# Side-chain substitutions in a minibinder against a Bacillales protein

The target was a polymerase/histidinol phosphatase N-terminal domain-containing protein from Bacillales, or possibly one domain of it.

Target sequence: MMNIDFHTHANLSKKIPVSTEEFKEKMGSAHENGLDAVAITEHFNAENFLSFYEEMEEVFPYQGDHYQVGELKVFPGIEIDVKETGHFLVVGDRDSIKAIRKRLIGHEEEDQFINVKDLVEFLADYDVLKIAAHPYRESTPWVHHDEEILRQFDAFDINGKDLFKYGKTMKQRVENLGRQYDTPVVGGSDTHQYLQYGSIYNRFPDCDTISELKDALRNQNYETEVSPCLDTKVHSAKVVKKMLKKQSS

Starting binder, 63 residues: MELSEKDKKKINKAAKKLIKKVREAGPKITSKEVNKMLEEVRKENGYTQEEYSAFIKELEKLL

Modelled complex:
Amino acid sequence: MMNIDFHTHANLSKKIPVSTEEFKEKMGSAHENGLDAVAITEHFNAENFLSFYEEMEEVFPYQGDHYQVGELKVFPGIEIDVKETGHFLVVGDRDSIKAIRKRLIGHEEEDQFINVKDLVEFLADYDVLKIAAHPYRESTPWVHHDEEILRQFDAFDINGKDLFKYGKTMKQRVENLGRQYDTPVVGGSDTHQYLQYGSIYNRFPDCDTISELKDALRNQNYETEVSPCLDTKVHSAKVVKKMLKKQSS
Amino acid sequence: MELSEKDKKKINKAAKKLIKKVREAGPKITSKEVNKMLEEVRKENGYTQEEYSAFIKELEKLL
């Protein structure tokens, strides 16, 4: 059994890239908080996106479709903003994720974001896991998109920050959306800070490949777990962010 | 949650002390350093989950 979080970020801020030492400490903290695996679904337009993977290649072994960072399996991923609004999560092998990022060159600014139909079309070239991030989040929803687009996802994201903001009924809303589209739902913490690790995750069979992750999803051979400490974990991260903003202003 | 007024006062004092410590560390304090300070407060005070949640709420109020 493998506890996996499908929605995490390595960087705290696009201004300050995560160091390799800090990343090791973050993955250690993830493991201490009960995770065995994460997908690093970093913002596609983070300045260090490709250099992060260059550093990972130098330091960490890669087996199956993941890096091994201490006790933690780290699956490559990307979070893509689309023109019509929405965050498109992709989890894949390292070569696919790097190729996807390179094909998004020129789409980094808000007025240049790729339209969702073009993204779906070019993602068909890759064997990847496609997740609709936080589909009911007011700023970046998916529920305004055509049914044809929503049927392209392998899963919908029950988002830890959304559970904090909108309450536990958000889990049921995402589950209802999943039933409407015959699409599985998975937990994603949307972690940016140490304190959020373990807030929500999924108990999967042991997987080393994207194909195995997709098989477990399709067979519904997993369970999503919401930590009883989720509210405090997310709230503490929010408070720390506020403290840091006040210090640098 | 059954926090006494005495417990609430202790939590308020701990929150003020932490904010002062963060402020005194200066504008370049990192997320890692603040997270470590939070963990130290939890451990030093032996907070239950309910007490720690109240401490986080108090921190937010005082900001």
């Amino acid at each position: 059994m493998m506890n996996i979080d499908f929605h995490t970020h390595a960087n705290l801020s696009k201004k300050i890239p995560v160091s390799t030492e800090e990343f090791k400490e973050k993955m250690g903290s993830a493991h201490e908080n009960g995770l065995d695996a994460v997908a690093i679904t970093e913002h596609f337009n983070a300045e260090n996106f490709l250099s992060f993977y260059e550093e990972m290649e130098e330091v960490f072994p890669y087996q199956g479709d993941h890096y091994q960072v201490g006790e933690l399996k780290v699956f490559p991923g990307i979070e893509i903003d689309v023109k019509e609004t929405g965050h498109f999560l992709v989890v894949g092998d390292r070569d696919s994720i790097k190729a996807i990022r390179k094909r998004l060159i020129g789409h980094e600014e808000e007025d240049q974001f790729i339209n969702v139909k073009d993204l779906v079309e070019f993602l068909a070239d890759y064997d990847v896991l496609k997740i609709a991030a936080h589909p009911y989040r007011e700023s970046t929803p998916w529920v305004h998109h055509d049914e044809e687009i929503l049927r392209q996802f392998d899963a919908f994201d029950i988002n830890g920050k959304d559970l904090f903001k909108y309450g536990k009924t958000m889990k049921q809303r995402v589950e209802n959306l999943g039933r409407q589209y015959d699409t599985p739902v998975v937990g994603g913490s949307d972690t940016h800070q140490y304190l959020q690790y373990g807030s929500i995750y999924n108990r999967f069979p042991d997987c080393d490949t994207i194909s195995e992750l997709k098989d477990a999803l399709r067979n519904q051979n997993y369970e999503t777990e919401v930590s009883p400490c989720l509210d405090t974990k997310v709230h503490s991260a929010k408070v720390v962010k506020k403290m840091l903003k006040k210090q640098s202003s | 949650m059954e926090l006494s007024e005495k417990d609430k006062k202790k939590i308020n004092k701990a929150a003020k002390k932490l904010i002062k410590k963060v402020r005194e560390a200066g504008p370049k304090i990192t997320s890692k350093e603040v997270n470590k300070m939070l963990e130290e407060v939890r451990k030093e005070n032996g907070y239950t989950q309910e007490e720690y949640s109240a401490f986080i709420k108090e921190l937010e109020k005082l900001l």

## The site

The site centred on a helical stretch of the target from T232 to Q247, with nonpolar V239, V240 and M243 among polar and basic residues. Nearby lay Q193, Y194, L195, C229, L12 and the acidic E22 and E25. These last three, and all residues numbered above 63, belong to the target.

The binder's helix 3 ran along this stretch, helix 2 met the region around Y194 and E25, and the end of helix 1 and the next loop touched Q247. Each mutant was made from the best design so far, called the baseline, and compared with it. All structures and outcomes were computed, and none was measured in an experiment.

## G26S and L63Y

With G26S and L63Y, predicted binding was about unchanged. The terminal tyrosine kept the leucine's contacts with K242 and M243 and added packing against K246, while the loop serine lost the glycine's backbone hydrogen bond to Q247. Gain and loss may have cancelled, and the starting design remained the baseline.

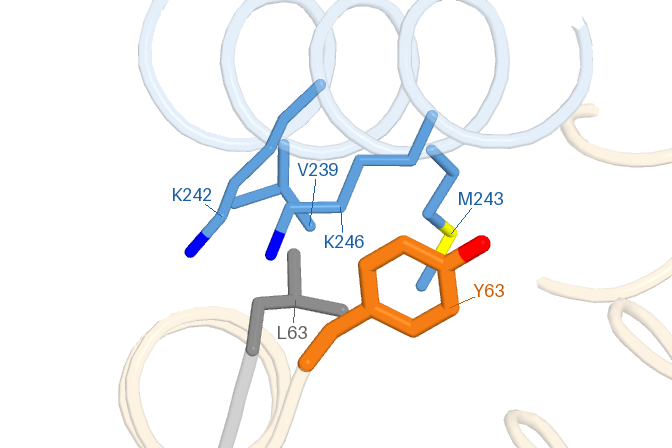
L63Y near target V239, K242, M243 and K246, with the old side chain gray, the new one orange and target residues blue. Only one of the repeated predictions is pictured each time, with dashes for its possible hydrogen bonds; the text follows the consensus of the predictions, so the two can differ.

## N35L and L63R

The N35L, L63R mutant was expected to be a much weaker binder. L35 in helix 2 added packing on Y194, but R63 only grazed the target, and L59 lost contact with V239 and M243. An arginine near K242 and K246 may have been repelled, loosening the end of helix 3.

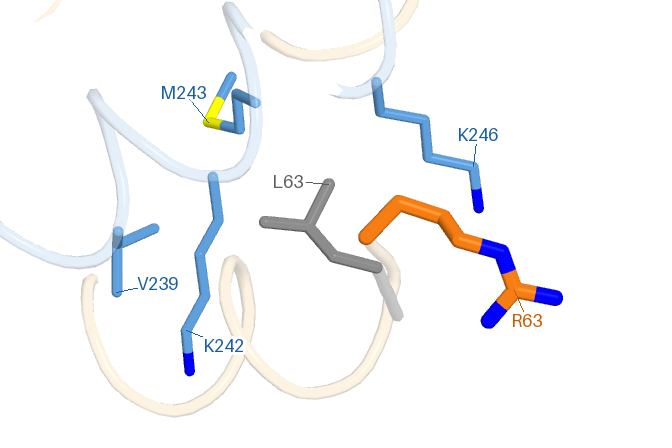
L63R near target V239, K242, M243 and K246.

## I29Y, K32M, N35T and K57N

Combining I29Y, K32M, N35T and K57N left predicted binding much the same. M32 traded the salt bridge with target E25 for packing against E22 and E25, and T35 reached Y194. Y29 made a backbone hydrogen bond to Q247, and N57 bonded to H235. The salt bridge thus seemed replaceable, at least alongside these gains.

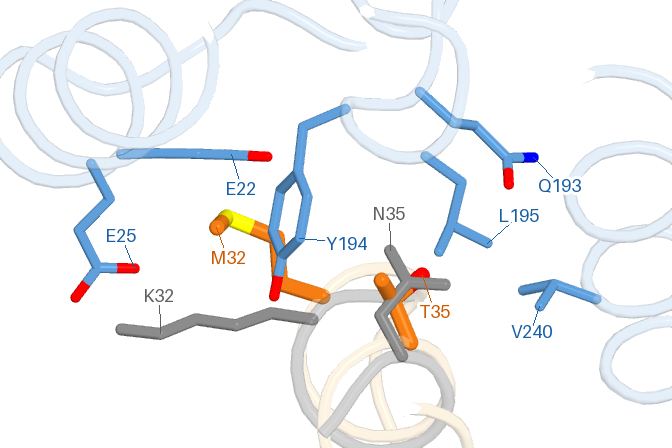
K32M and N35T near target E22, E25, Q193, Y194, L195 and V240.

## I29F, L38F, L59Q and E60A

I29F, L38F, L59Q and E60A gave what was expected to be a far weaker binder. No reliable pose emerged, so the new contacts were unknown. In the baseline, L59 had covered V239 and M243, and E60 had hydrogen-bonded to H235. Glutamine suits a nonpolar patch poorly and alanine cannot make that bond, though the phenylalanines may also have contributed.

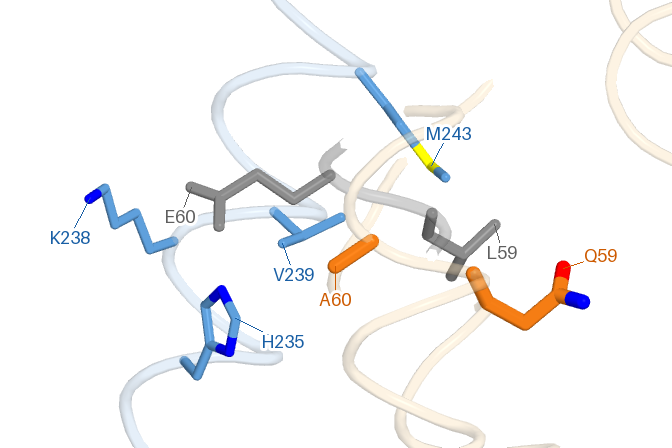
E60A and L59Q, laid onto the baseline pose, near target H235, K238, V239 and M243.

## P27W and L63I

P27W with L63I made little difference to predicted binding. The loop tryptophan, like the proline, hardly reached Q247, so its large ring added little. I63 preserved the leucine's packing on K242 and M243 and its backbone hydrogen bond to K246. Neither substitution was kept.

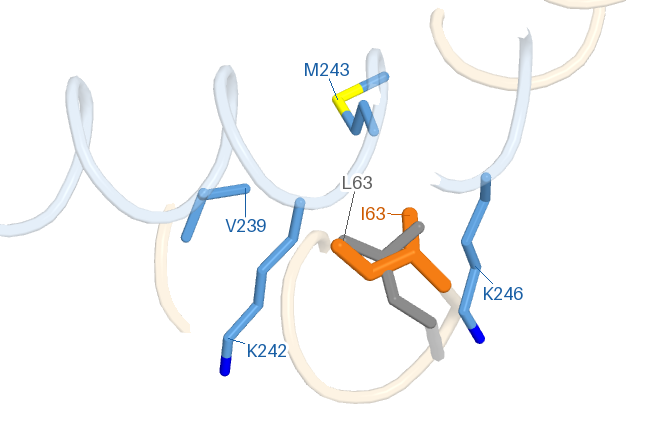
L63I near target V239, K242, M243 and K246.

## N35T, Q49V, Y52N and L59K

The mutant carrying N35T, Q49V, Y52N and L59K was expected to be a much weaker binder, and it could not be placed with confidence. N35T had been tolerated earlier, which pointed to helix 3. There the substitutions removed the side chain that bonded to the P228 backbone, took the ring off T232 and put a charge where leucine had met V239 and M243.

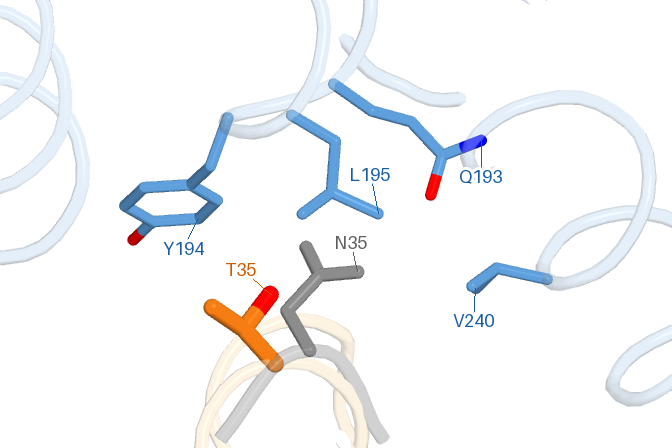
N35T, laid onto the baseline pose, near target Q193, Y194, L195 and V240.

## K32R and L63I

K32R and L63I produced a design expected to be a stronger binder. R32 kept the salt bridge with target E25 and packed on E22 in place of Y194, while I63 held the leucine's contacts. Arginine's broad, charged tip suits a pair of glutamates. Since L63I had appeared in a neutral mutant, K32R was the likelier cause, though it was never tested alone. Both entered the baseline.

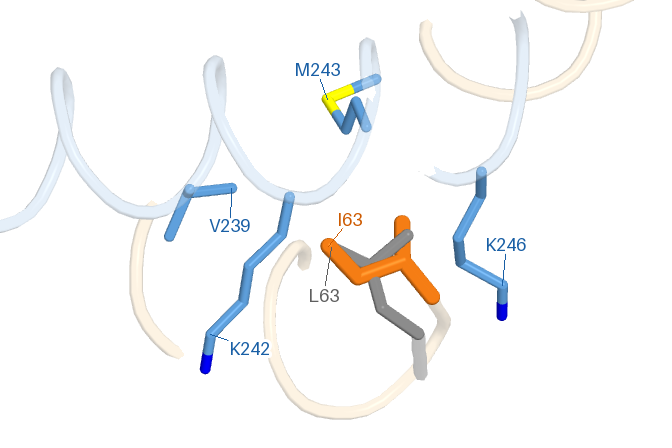
L63I in the K32R mutant, near target V239, K242, M243 and K246.

## G26R and L59R

With G26R and L59R, the design was expected to be a far weaker binder. Its pose was too uncertain to read. Replacing G26 may have strained the loop that bonded to Q247, and L59R put a charge against nonpolar V239. Every polar replacement of L59 had now coincided with loss of a dependable pose, although always alongside other substitutions.

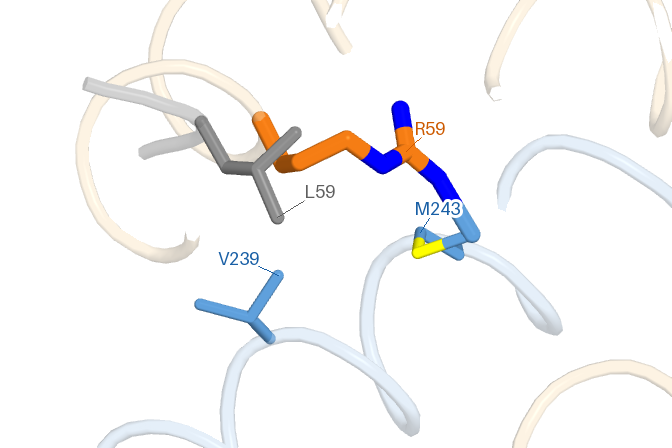
L59R near target V239 and M243.

## V22N, R23H, G26L and E39W

A mutant with V22N, R23H, G26L and E39W was expected to be a much weaker binder. Binder positions 22, 23 and 26 all lost their backbone hydrogen bonds to Q247. N22 bonded to the M243 backbone and L26 leaned on K246, while H23 and W39 found no lasting partner. The new contacts apparently could not replace the hold on Q247.

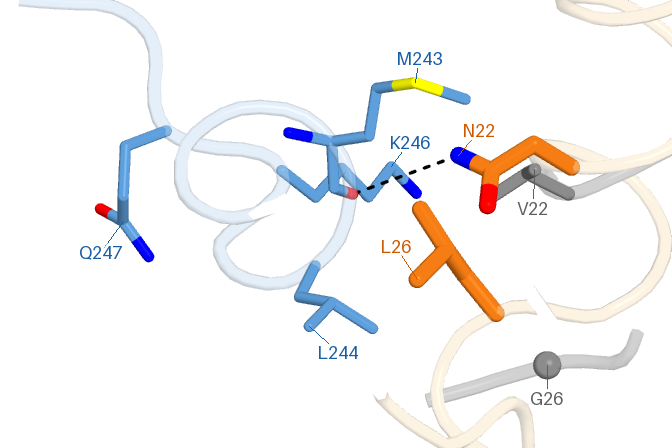
V22N and G26L near target M243, L244, K246 and Q247.

## K36Y and Q49D

After K36Y and Q49D, predicted binding stayed about level. Y36 in helix 2 exchanged a salt bridge with target E25 for a hydrogen bond. The shorter D49 still touched C229 but no longer bonded to the P228 backbone, suggesting that this bond was dispensable. The baseline stood.

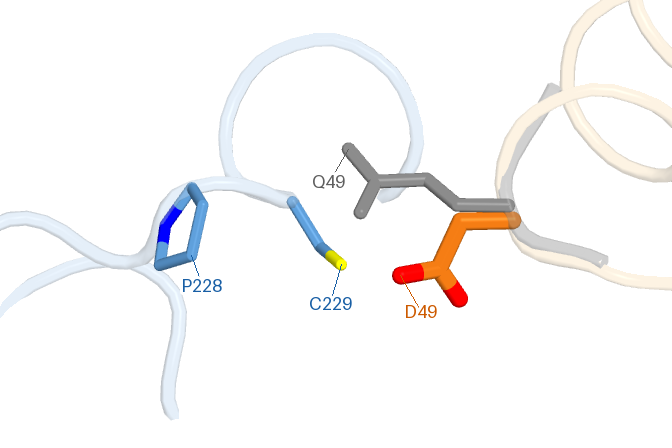
Q49D near target P228 and C229.

## I29V, N35D, I56E and K57L

Together, I29V, N35D, I56E and K57L were expected to make a far weaker binder. V29 stayed marginal and L57 gained packing on H235, but D35 lost the asparagine's hydrogen bonds to Q193 and the L195 backbone. E56 bonded to S236, yet both it and E60 lost their packing on H235. Partly burying two new carboxylates was a plausible cost.

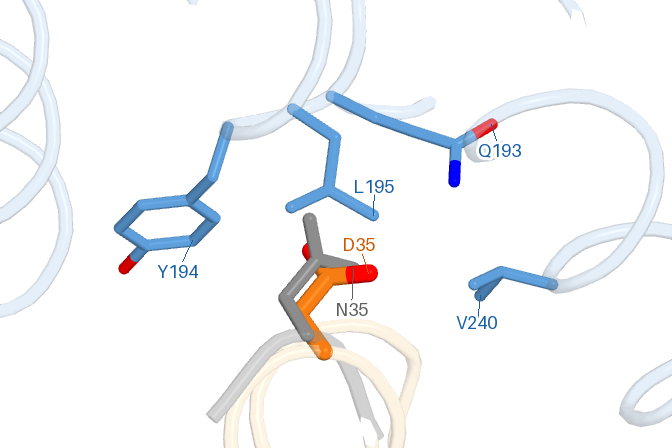
N35D near target Q193, Y194, L195 and V240.

## K36R, Q49D, Y52F and S53A

Predicted binding scarcely moved with K36R, Q49D, Y52F and S53A. R36 preserved the salt bridge to target E25, D49 stayed on C229, and A53 settled against T232. F52 packed on T232 as the tyrosine had, so the hydroxyl seemed unnecessary. None was adopted at this point.

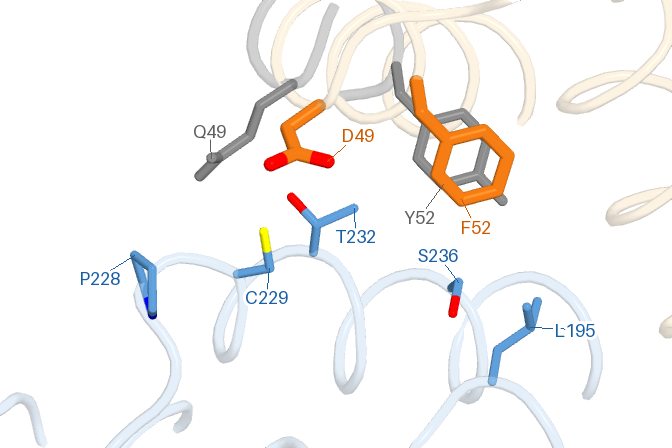
Q49D and Y52F near target L195, P228, C229, T232 and S236.

## R23G, R32K, E39L and I56M

The combination of R23G, R32K, E39L and I56M was expected to be a much weaker binder, even though L39 gained packing on L195 and M56 reached V239. G23 lost the backbone bond to Q247, and glycine may have destabilized helix 1. K32 still paired with target E25 but left E22, and the K36–E25 and E60–K242 salt bridges disappeared.

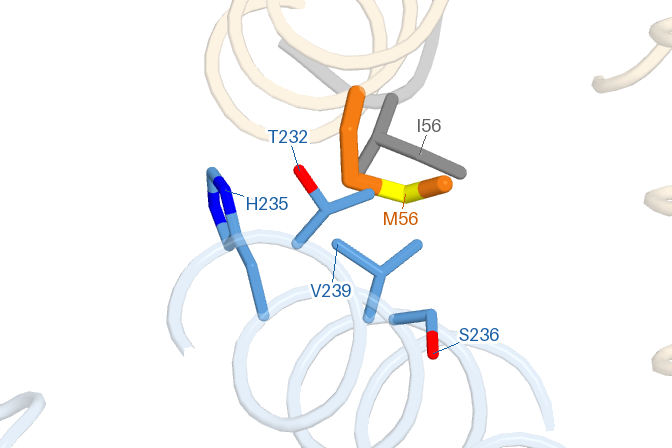
I56M near target T232, H235, S236 and V239.

## R23Q, S31I, K36L and I56Y

R23Q, S31I, K36L and I56Y yielded a design expected to be a far weaker binder. I31 reached V240 and L244 but gave up the hydrogen bond to Q193. L36 lost its pairing with target E25, Q23 lost the bond to Q247, and Y56 shifted off H235. The added nonpolar contact apparently did not repay these losses.

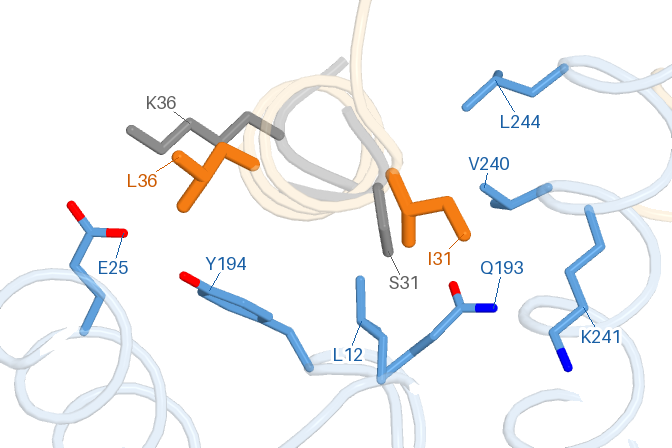
S31I and K36L near target L12, E25, Q193, Y194, V240, K241 and L244.

## V34I, L38I, Y52F and E60D

With V34I, L38I, Y52F and E60D, the mutant was expected to be a stronger binder. In helix 2, I34 extended the valine's contact with V240 to M243 and L244, and I38 moved from V240 to L195. F52 stayed on T232. D60 kept the hydrogen bond to H235 and the salt bridge to K242, adding a backbone hydrogen bond with the latter.

These small changes may have tightened the fit, but no one of them could be credited separately. All four joined the baseline.

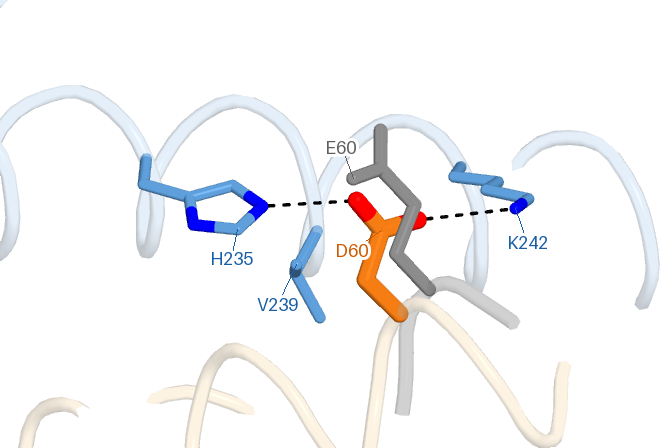
E60D near target H235, V239 and K242.

## I29L, E39Y, K43R and D60E

The I29L, E39Y, K43R and D60E mutant was expected to be a weaker binder. L29 drew back from Q247, Y39 merely kept the contact with L195, and position 43 remained clear of the target. Restoring glutamate at 60 removed the backbone bond with K242, and I63 lost its packing there. This fitted a preference for aspartate without proving it.

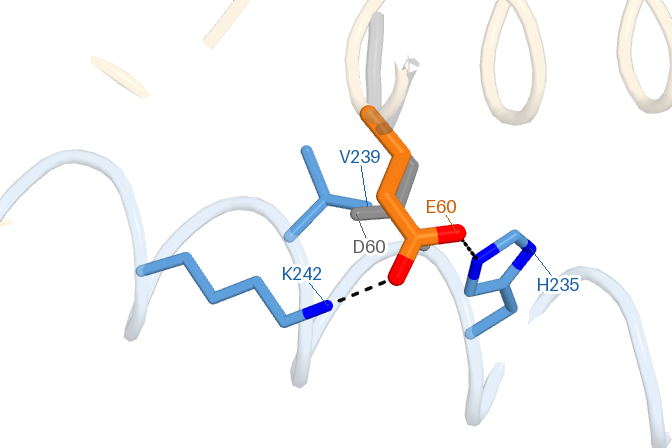
D60E near target H235, V239 and K242.

## Q49L and I63L

Q49L and I63L left predicted binding essentially as it was. L49 rested on C229 as the glutamine had. L63 still covered K242 and M243, exchanging a backbone hydrogen bond to K246 for packing. Either leucine isomer appeared to suit the terminus, and the baseline was retained.

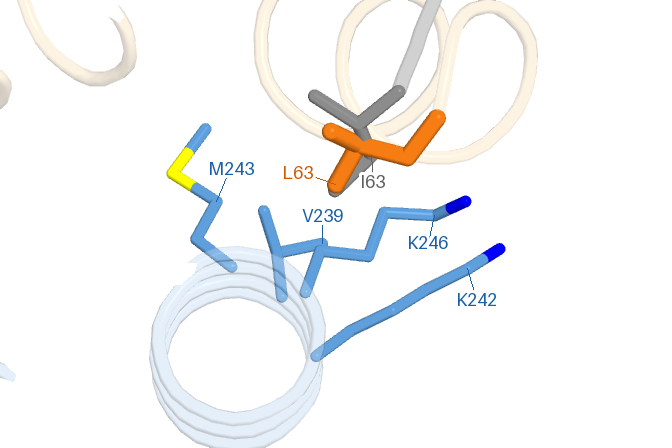
I63L near target V239, K242, M243 and K246.

## D7E, N35Q, Q49D and S53A

With D7E, N35Q, Q49D and S53A, no clear change in binding was predicted. The longer Q35 reached V240 and bonded to the backbones of Y194 and L195, while A53 lost the serine's hydrogen bond to T232. D49 stayed on C229, and position 7 made no steady contact. A richer network at one position did not bring an overall gain.

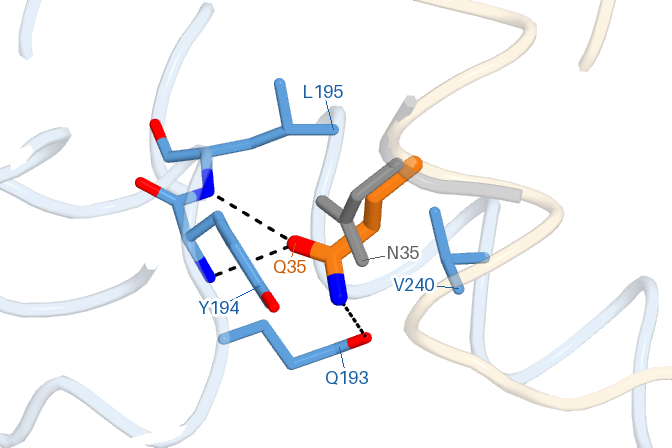
N35Q near target Q193, Y194, L195 and V240.

## The resulting design

The best design carried K32R, V34I, L38I, Y52F, E60D and L63I. It had a confidently modelled interface and was expected to be a much stronger binder than the starting design.

Final sequence: MELSEKDKKKINKAAKKLIKKVREAGPKITSREINKMIEEVRKENGYTQEEFSAFIKELDKLI

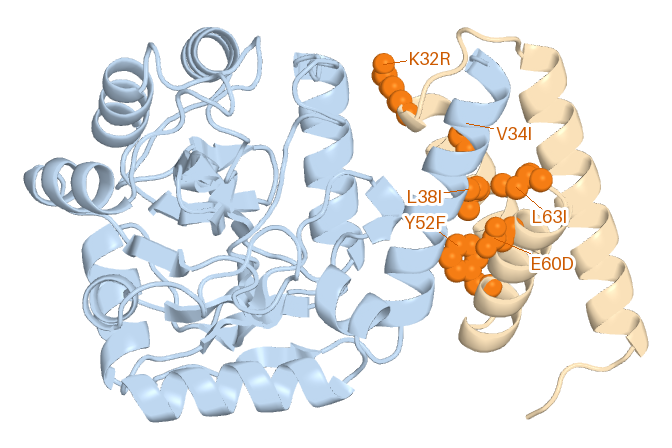
The final complex, with the target pale blue, the binder pale orange and side chains that differ from the start as orange spheres.

## What the target wants

The predictions favored aliphatic side chains along the target's H235–L244 surface: isoleucine at binder positions 34 and 56, leucine at 59, and isoleucine or leucine at 63. Nearby, I38 rested on L195 and an aromatic ring at 52 on T232.

Around this core, they favored arginine at 32 facing target E22 and E25, a side chain at 36 able to bond with E25, and aspartate at 60 between H235 and K242. S31 and an amide at 35 supplied hydrogen bonds to Q193, and the segment from V22 to I29 held Q247. Position 49 accepted varied chemistry.

The changes to avoid were polar or charged residues at 59, replacement of I56 or R23, large residues at 26, and arginine at 63. All occurred only in mutants predicted to bind much more weakly, but always with other substitutions, so the case against each remained an inference.